User: The target is a DUF4352 domain-containing protein from Dermacoccaceae, possibly just one domain of it, and the binder is a 126-residue nanobody.

Target: MCEDTGSYTIDRGSVSAKPLNTVQKGKGIGGTIDISFGQPTLDTSSGNSFFPGEGMQTVIYPVTLKLSDGDFFTASYLKFGLTDQSGNPCKADVLNAVISGSDKLDVESLSPGDTLTKKLAFAVPVGADLSKYSLVFNDDSNGDAEVAWTAK

Starting design: QVQLVESGGGSVQAGGSLRLSCAASGNTSSIKILGWFRQAPGKEREGVAALVVLDGVTYYADSVKGRFTVSLDNAKNTVYLQMNSLKPEDTALYYCAAELGFSGGSRRTPFEFDYWGQGTQVTVSA

In silico complex, binder last:
Amino acid sequence: MCEDTGSYTIDRGSVSAKPLNTVQKGKGIGGTIDISFGQPTLDTSSGNSFFPGEGMQTVIYPVTLKLSDGDFFTASYLKFGLTDQSGNPCKADVLNAVISGSDKLDVESLSPGDTLTKKLAFAVPVGADLSKYSLVFNDDSNGDAEVAWTAK
Amino acid sequence: QVQLVESGGGSVQAGGSLRLSCAASGNTSSIKILGWFRQAPGKEREGVAALVVLDGVTYYADSVKGRFTVSLDNAKNTVYLQMNSLKPEDTALYYCAAELGFSGGSRRTPFEFDYWGQGTQVTVSA
Repeated sequence: MCEDTGSYTIDRGSVSAKPLNTVQKGKGIGGTIDISFGQPTLDTSSGNSFFPGEGMQTVIYPVTLKLSDGDFFTASYLKFGLTDQSGNPCKADVLNAVISGSDKLDVESLSPGDTLTKKLAFAVPVGADLSKYSLVFNDDSNGDAEVAWTAK
Repeated sequence: QVQLVESGGGSVQAGGSLRLSCAASGNTSSIKILGWFRQAPGKEREGVAALVVLDGVTYYADSVKGRFTVSLDNAKNTVYLQMNSLKPEDTALYYCAAELGFSGGSRRTPFEFDYWGQGTQVTVSA
């Protein structure tokens, strides 16, 4: 099962998950962001001594963000998560073990008209059934998911 | 600028314990990740443990899981490595490292941390 013990984890909550690739809106302080995820890629050979860890593999999601209303949006990897079928949050590759720095969603600022495509990577158990997992967004990087997608 | 000073190294028999400390000073509010690395003679430096400051999530090398614990005292800007059940294979120079805060389009590769300490020696005898 997934395990992330950080202070900023998004709970799966009760929001209905939409299909992967559905554009959904996330609300921020300065505006509204259009969010979509692409098809996941599994990586079983990359990593380092810290990540993904024994018995785990990396799942990589392209994420596209577009500021669709308002003046700004601050995107951060902390605002997105992956939860397993029991709602347990999965660890993200914040240490650049699998995704290079330029491809990874880190902390990005979007202005009106900006579109950003980056990658998020998570550790999941080998053999995980991603159809039972959910991608989640919360602008506060904490608490219940505001929007969710099926992870496959 | 960040300065990192390790302490707590020493010699111990196998099965023993040591606690390493790393005091951070300077522009510490910008630190994103604090990590412990080690290098034995003739070997490449390897990651041991890391802690993401903002949310407290921890990472461990598989070789130390269940034996080592990384922790942070924010009030003292000090990261600790509690090392239990030490083995001769743990003998190495141990380094503290810091990766600084968020910048758009970060291009750092794994283990290319911004600042490094001088290291503290840990020696575990059979």

How does the nanobody sit on the target?

Reply: The modelling finds no reliable placement for it. All structures here are computed rather than measured, so every effect on binding is a prediction. Residues are numbered sequentially along each chain, without an antibody numbering scheme. Each round modifies the parent sequence, meaning the best design so far, and is compared with it.

User: The first round is S29F+L100F+S106G+E112A, one substitution in CDR1 and three in CDR3, with no known contacts to lose. Is it predicted to be affinity-enhancing, affinity-reducing or affinity-neutral?

Reply: Affinity-neutral, by prediction. Two extra aromatic rings and one less charge leave the binder unplaced, and the parent stays.

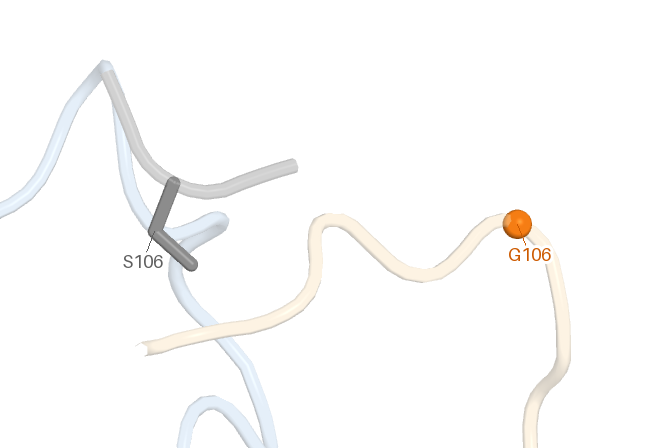
S106G, with the old binder overlaid on the new pose and no target residue near enough to draw; close-ups show old side chains gray, new ones orange and target residues blue. Throughout, dashed lines are the polar contacts of just the one model drawn; some don't hold up in repeat predictions, and the text doesn't count them.

User: V57N+G104K puts polar side chains into CDR2 and CDR3. Is this variant a poorer binder than the parent?

Reply: No, it is predicted to be about equivalent. Neither the amide nor the positive charge finds a dependable partner, and neither is kept.

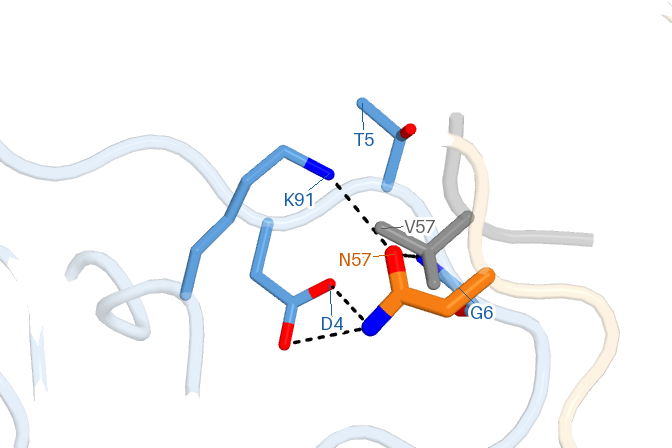
V57N beside target D4, T5, G6 and K91.

User: Would you expect Y59W, which enlarges an aromatic residue in CDR2, to loosen the hold?

Reply: Yes, the predicted hold loosens, so Y59 stays. Tryptophan is bulkier and lacks tyrosine's hydroxyl, but without a trustworthy pose either explanation is a guess.

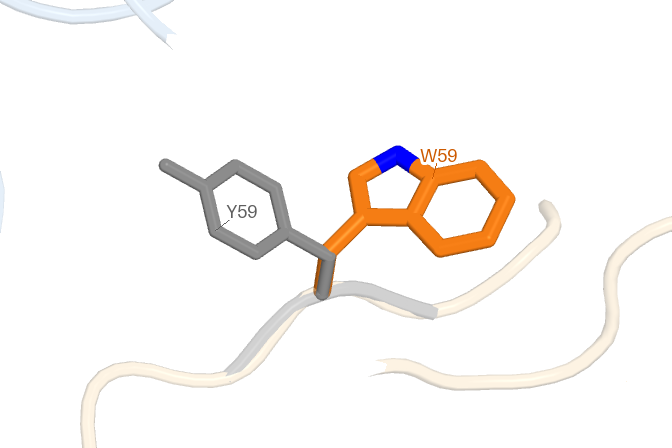
Y59W, with the old binder overlaid and no target residue near enough to draw.

User: How would you categorise Y59W+G104F, which also adds a ring to CDR3?

Reply: Affinity-reducing in the prediction, and again unplaced. The phenylalanine does not rescue the tryptophan variant, and both are dropped.

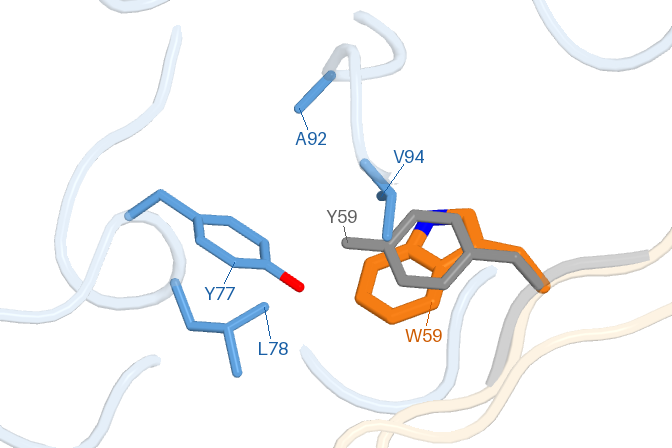
Y59W with target Y77, L78, A92 and V94, old binder overlaid.

User: S106D+R108L makes CDR3 more negative. Is that a poorer binder?

Reply: Yes, a poorer one is predicted, and it is discarded. No credible pose emerges to show which substitution is responsible.

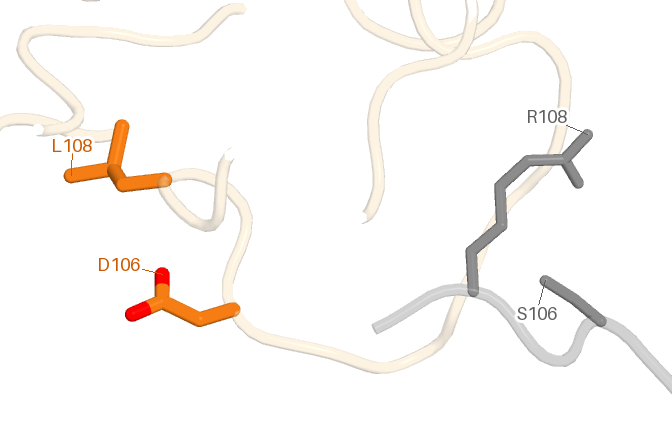
R108L and S106D, with the old binder overlaid and no target residue near enough to draw.

User: Would L54Q+V57L+Y59A+R107K, three changes in CDR2 and a conservative one in CDR3, loosen the hold?

Reply: Yes, it is expected to loosen, so the parent stands. Losing nonpolar surface at binder positions 54 and 59 could matter, though the placement remains uncertain and the four effects cannot be separated.

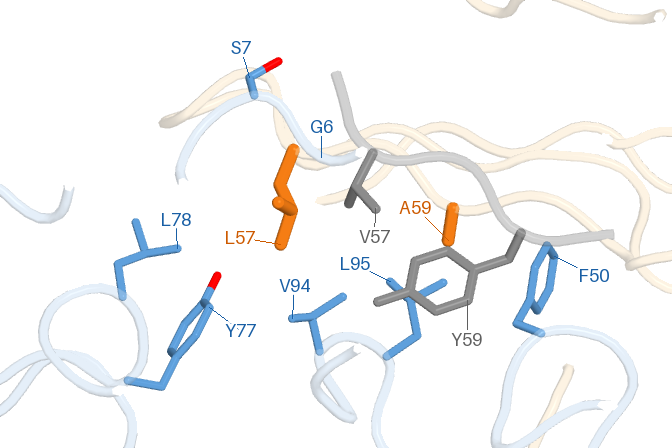
Y59A and V57L among target G6, S7, F50, Y77, L78, V94 and L95.

User: Y59W+S106Y+R107Q+R108Y adds aromatic bulk and removes two CDR3 arginines. Which category?

Reply: Predicted affinity-reducing, still without a settled pose, and not kept. Y59W is unfavorable alone, so this says little about the CDR3 changes.

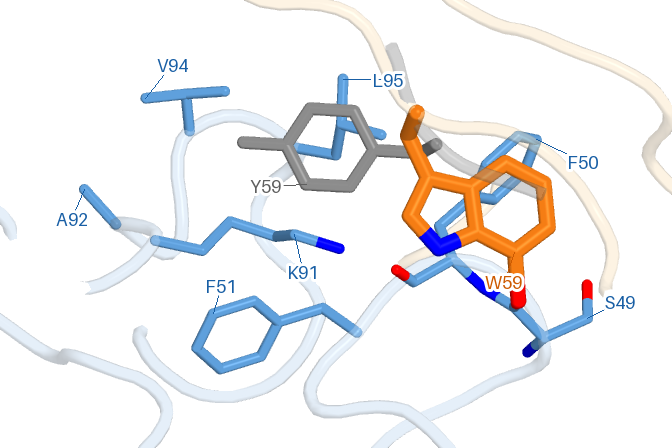
Y59W among target S49, F50, F51, K91, A92, V94 and L95.

User: G104A+G105Q replaces two flexible CDR3 glycines. Is it a poorer binder?

Reply: No, the prediction makes it roughly equivalent. A pose does appear, but binder A104 only grazes target G101 and Q105 has no lasting contact. The parent is unchanged.

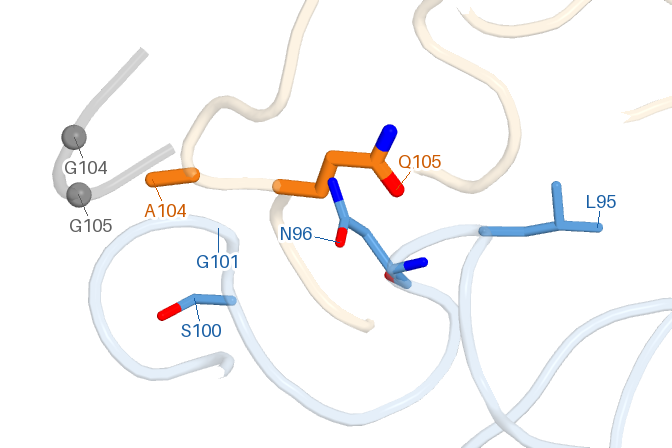
G104A and G105Q near target L95, N96, S100 and G101, old binder overlaid.

User: R107D reverses a charge in CDR3 of the still unplaced parent. Would you expect the hold to loosen?

Reply: No, the predicted hold tightens, and this becomes the parent sequence. The binder now has a pose, yet D107 makes no steady contact with the target. The benefit may be indirect, perhaps through the loop's shape or charge.

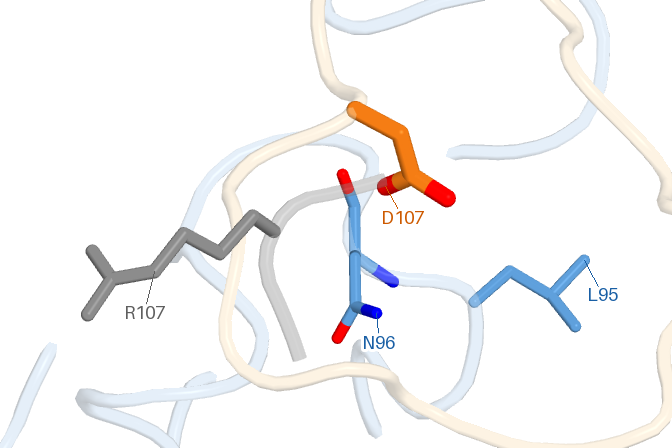
R107D near target L95 and N96, old binder overlaid.

User: Categorise F102L+F113W. Neither CDR3 phenylalanine touches the target consistently.

Reply: Affinity-enhancing, as predicted, and both are carried forward. Binder L102 has no steady partner, while W113 brushes target F50. The larger ring may extend the binder's reach, but such a light contact cannot establish which substitution helps.

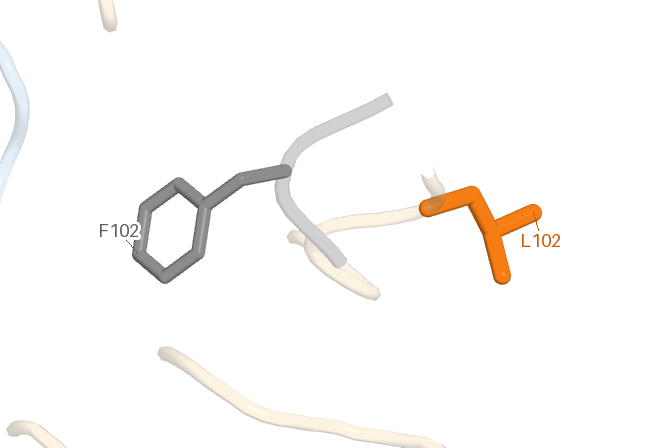
F102L, with the old binder overlaid and no target residue near enough to draw.

User: Next is I33V+V53T+G101K+T109D, spanning all three CDRs. Only I33 has a regular contact, against target L95. Is this a poorer binder?

Reply: No, it is predicted to be better, and all four join the parent. V33 still rests on target L95, the other three make no steady contact, and binder F37 loses its packing against target F50. These contacts do not explain the gain.

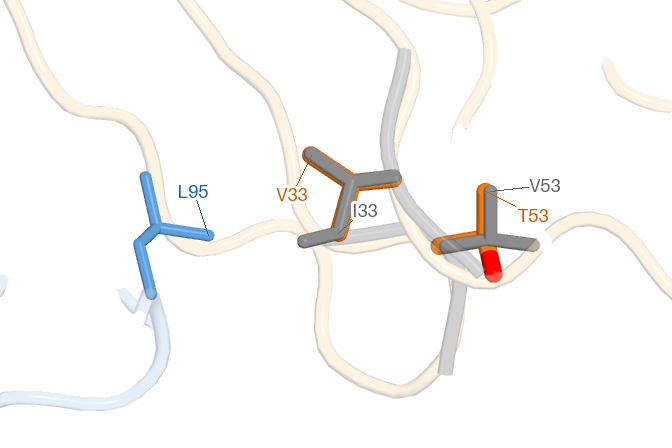
I33V and V53T with target L95.

User: In CDR3, G105 lightly touches target N96, I99 and S100. Would G105T loosen the hold?

Reply: No, the predicted hold is about the same. Threonine gives up those faint contacts, suggesting they contribute little. Glycine stays.

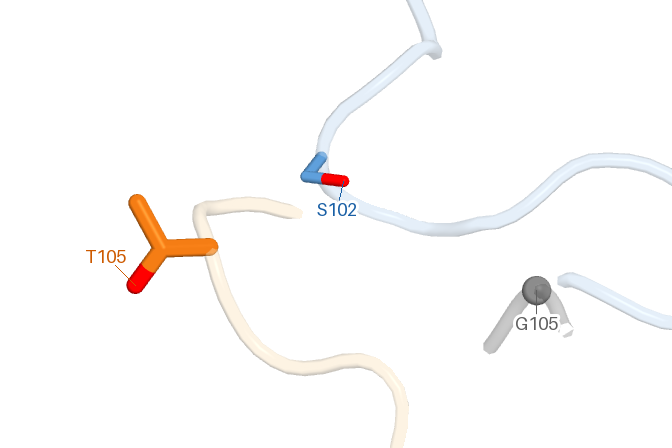
G105T near target S102, old binder overlaid.

User: L54 in CDR2 packs against L78 on a target helix. How do you categorise L54R?

Reply: Affinity-reducing, according to the prediction, so leucine stays. The arginine forms a salt bridge with target D106 and lies against V107, while binder Y59 gains a hydrogen bond to the target's V94 backbone. The L78 contact disappears, however. An exposed ion pair, competing with water, probably cannot repay that lost hydrophobic packing.

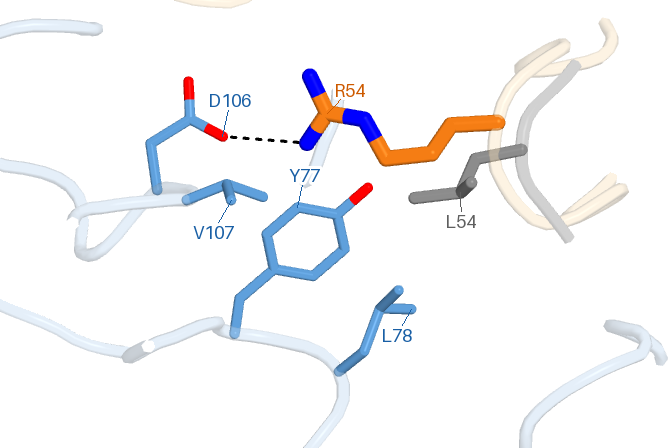
L54R with target Y77, L78, D106 and V107.

User: In CDR3, L102 now packs against target Y77 and V94, and F111 against N48 and F50. Is L102F+F111D a poorer binder?

Reply: Yes, it is predicted to be poorer and is dropped. F102 only skims target V107, and D111 only skims N48. Elsewhere, binder K32 gains a salt bridge with target D106, F37 regains F50 and P110 meets A97. These apparently fail to offset two lost nonpolar contacts. Aspartate is an unlikely partner for the F50 ring, though its effect is not isolated.

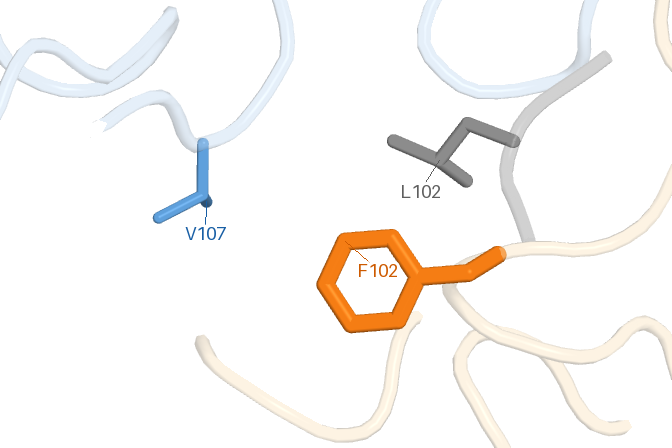
L102F near target V107, old binder overlaid.

User: V52 in CDR2 sits against target V94. Would you expect V52P to loosen the hold?

Reply: Yes, the predicted hold loosens greatly, and valine stays. Proline touches both target V94 and L95, so a lack of contact is not the explanation. It has no backbone NH and restricts the chain, which may distort the strand leading into CDR2.

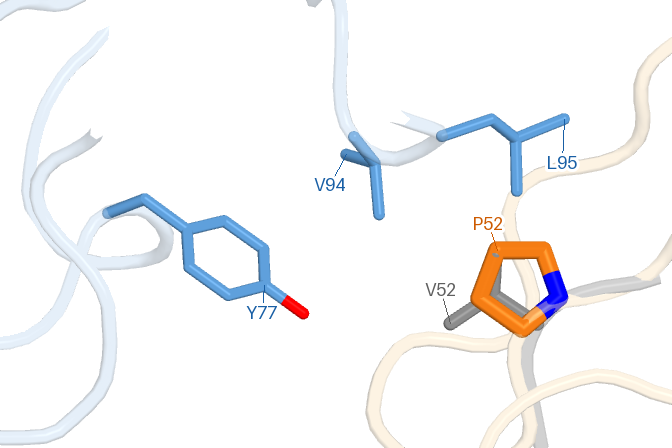
V52P with target Y77, V94 and L95.

User: Categorise V52F+G105I, which enlarges both that valine facing target V94 and the glycine grazing N96, I99 and S100.

Reply: Strongly affinity-reducing in the prediction, and not kept. The binder no longer has a reliable pose. Since position 105 tolerates the similarly branched threonine, crowding at 52 is the likelier cause, although isoleucine could contribute.

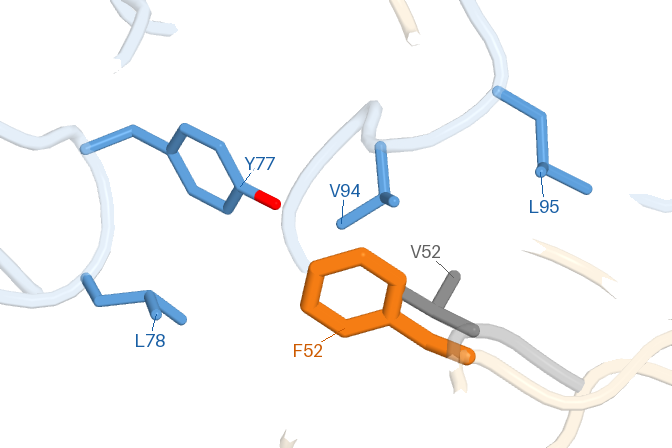
V52F among target Y77, L78, V94 and L95.

User: Y59 packs against target F50, F51, K91 and L95 and hydrogen-bonds to the A92 backbone, whereas G105 has only its light contacts. Is Y59R+G105Y a poorer binder?

Reply: Yes, a poorer binder is predicted, and the parent stands. The pose shifts. R59 forms salt bridges with target D4 and D93 and still touches F50 and L95, while Y105 meets F50 and makes a backbone hydrogen bond with N48. Binder K32, V52 and L54 gain contacts with target D106, L95 and Y77 respectively.

However, tyrosine's A92 bond is gone, as are binder V57's contact with target G6, T58's bond with K91 and F111's contact with N48. Every variant replacing Y59 fares worse, suggesting that its particular combination of ring and hydroxyl suits this site.

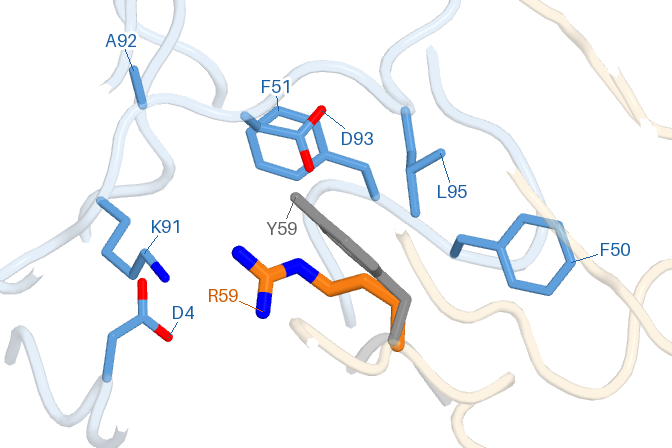
Y59R among target D4, F50, F51, K91, A92, D93 and L95.

User: L102G+F111L shrinks the CDR3 residue against target Y77 and V94, and the one against N48 and F50. Would you expect the hold to loosen?

Reply: No, it is predicted to tighten, and both substitutions are kept. L111 preserves the packing on target N48 and F50, while G102 has no steady contact. Binder F37 regains F50, and K32 forms a salt bridge with target D106, though close to the like-charged K104.

Those F37 and K32 gains also accompany L102F+F111D, so they are not enough alone. Keeping position 111 nonpolar may be the difference, or glycine may let the loop settle. The pair cannot be separated.

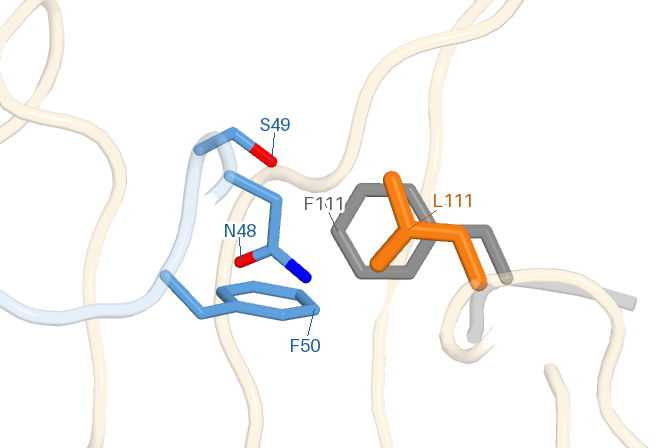
F111L with target N48, S49 and F50.

User: Which design is best overall?

Reply: The one just made, carrying I33V+V53T+G101K+F102G+R107D+T109D+F111L+F113W relative to the start. Its predicted binding is far better than the starting design's, with moderate confidence in the interface.

Final design: QVQLVESGGGSVQAGGSLRLSCAASGNTSSIKVLGWFRQAPGKEREGVAALVTLDGVTYYADSVKGRFTVSLDNAKNTVYLQMNSLKPEDTALYYCAAELKGSGGSDRDPLEWDYWGQGTQVTVSA

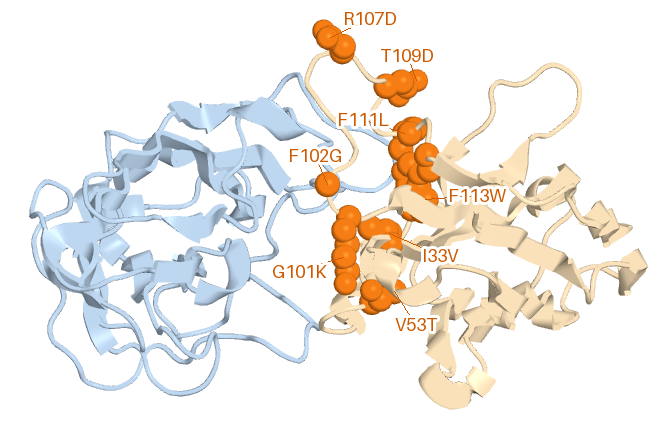
The whole final complex, with the target pale blue, the binder pale orange and side chains that differ from the start as orange spheres.

User: What does this target want from a binder?

Reply: The predictions favor nonpolar cover for target F50, V94, L95 and L78. Binder Y59 is central, with its ring against F50, F51, K91 and L95 and a hydrogen bond to the A92 backbone. Binder F37, A50, L111 and W113 also surround F50. Compact valines at 33 and 52 meet target L95 and V94, and leucine at 54 covers Y8 and L78.

Hydrogen bonds, mostly involving backbone, border this patch: binder G47 with target S49, D55 with S7, T58 with T5 and K91, and D62 with E54. Binder K32 pairs with target D106. These polar positions are untested, and K32 and D62 each lie near a like charge.

The predictions also favor aspartate over arginine at binder position 107, despite its lack of direct contact. They argue against replacing Y59, putting proline or probably a large ring at 52, and trading hydrophobic packing for charge at 54 or, less certainly, at 111.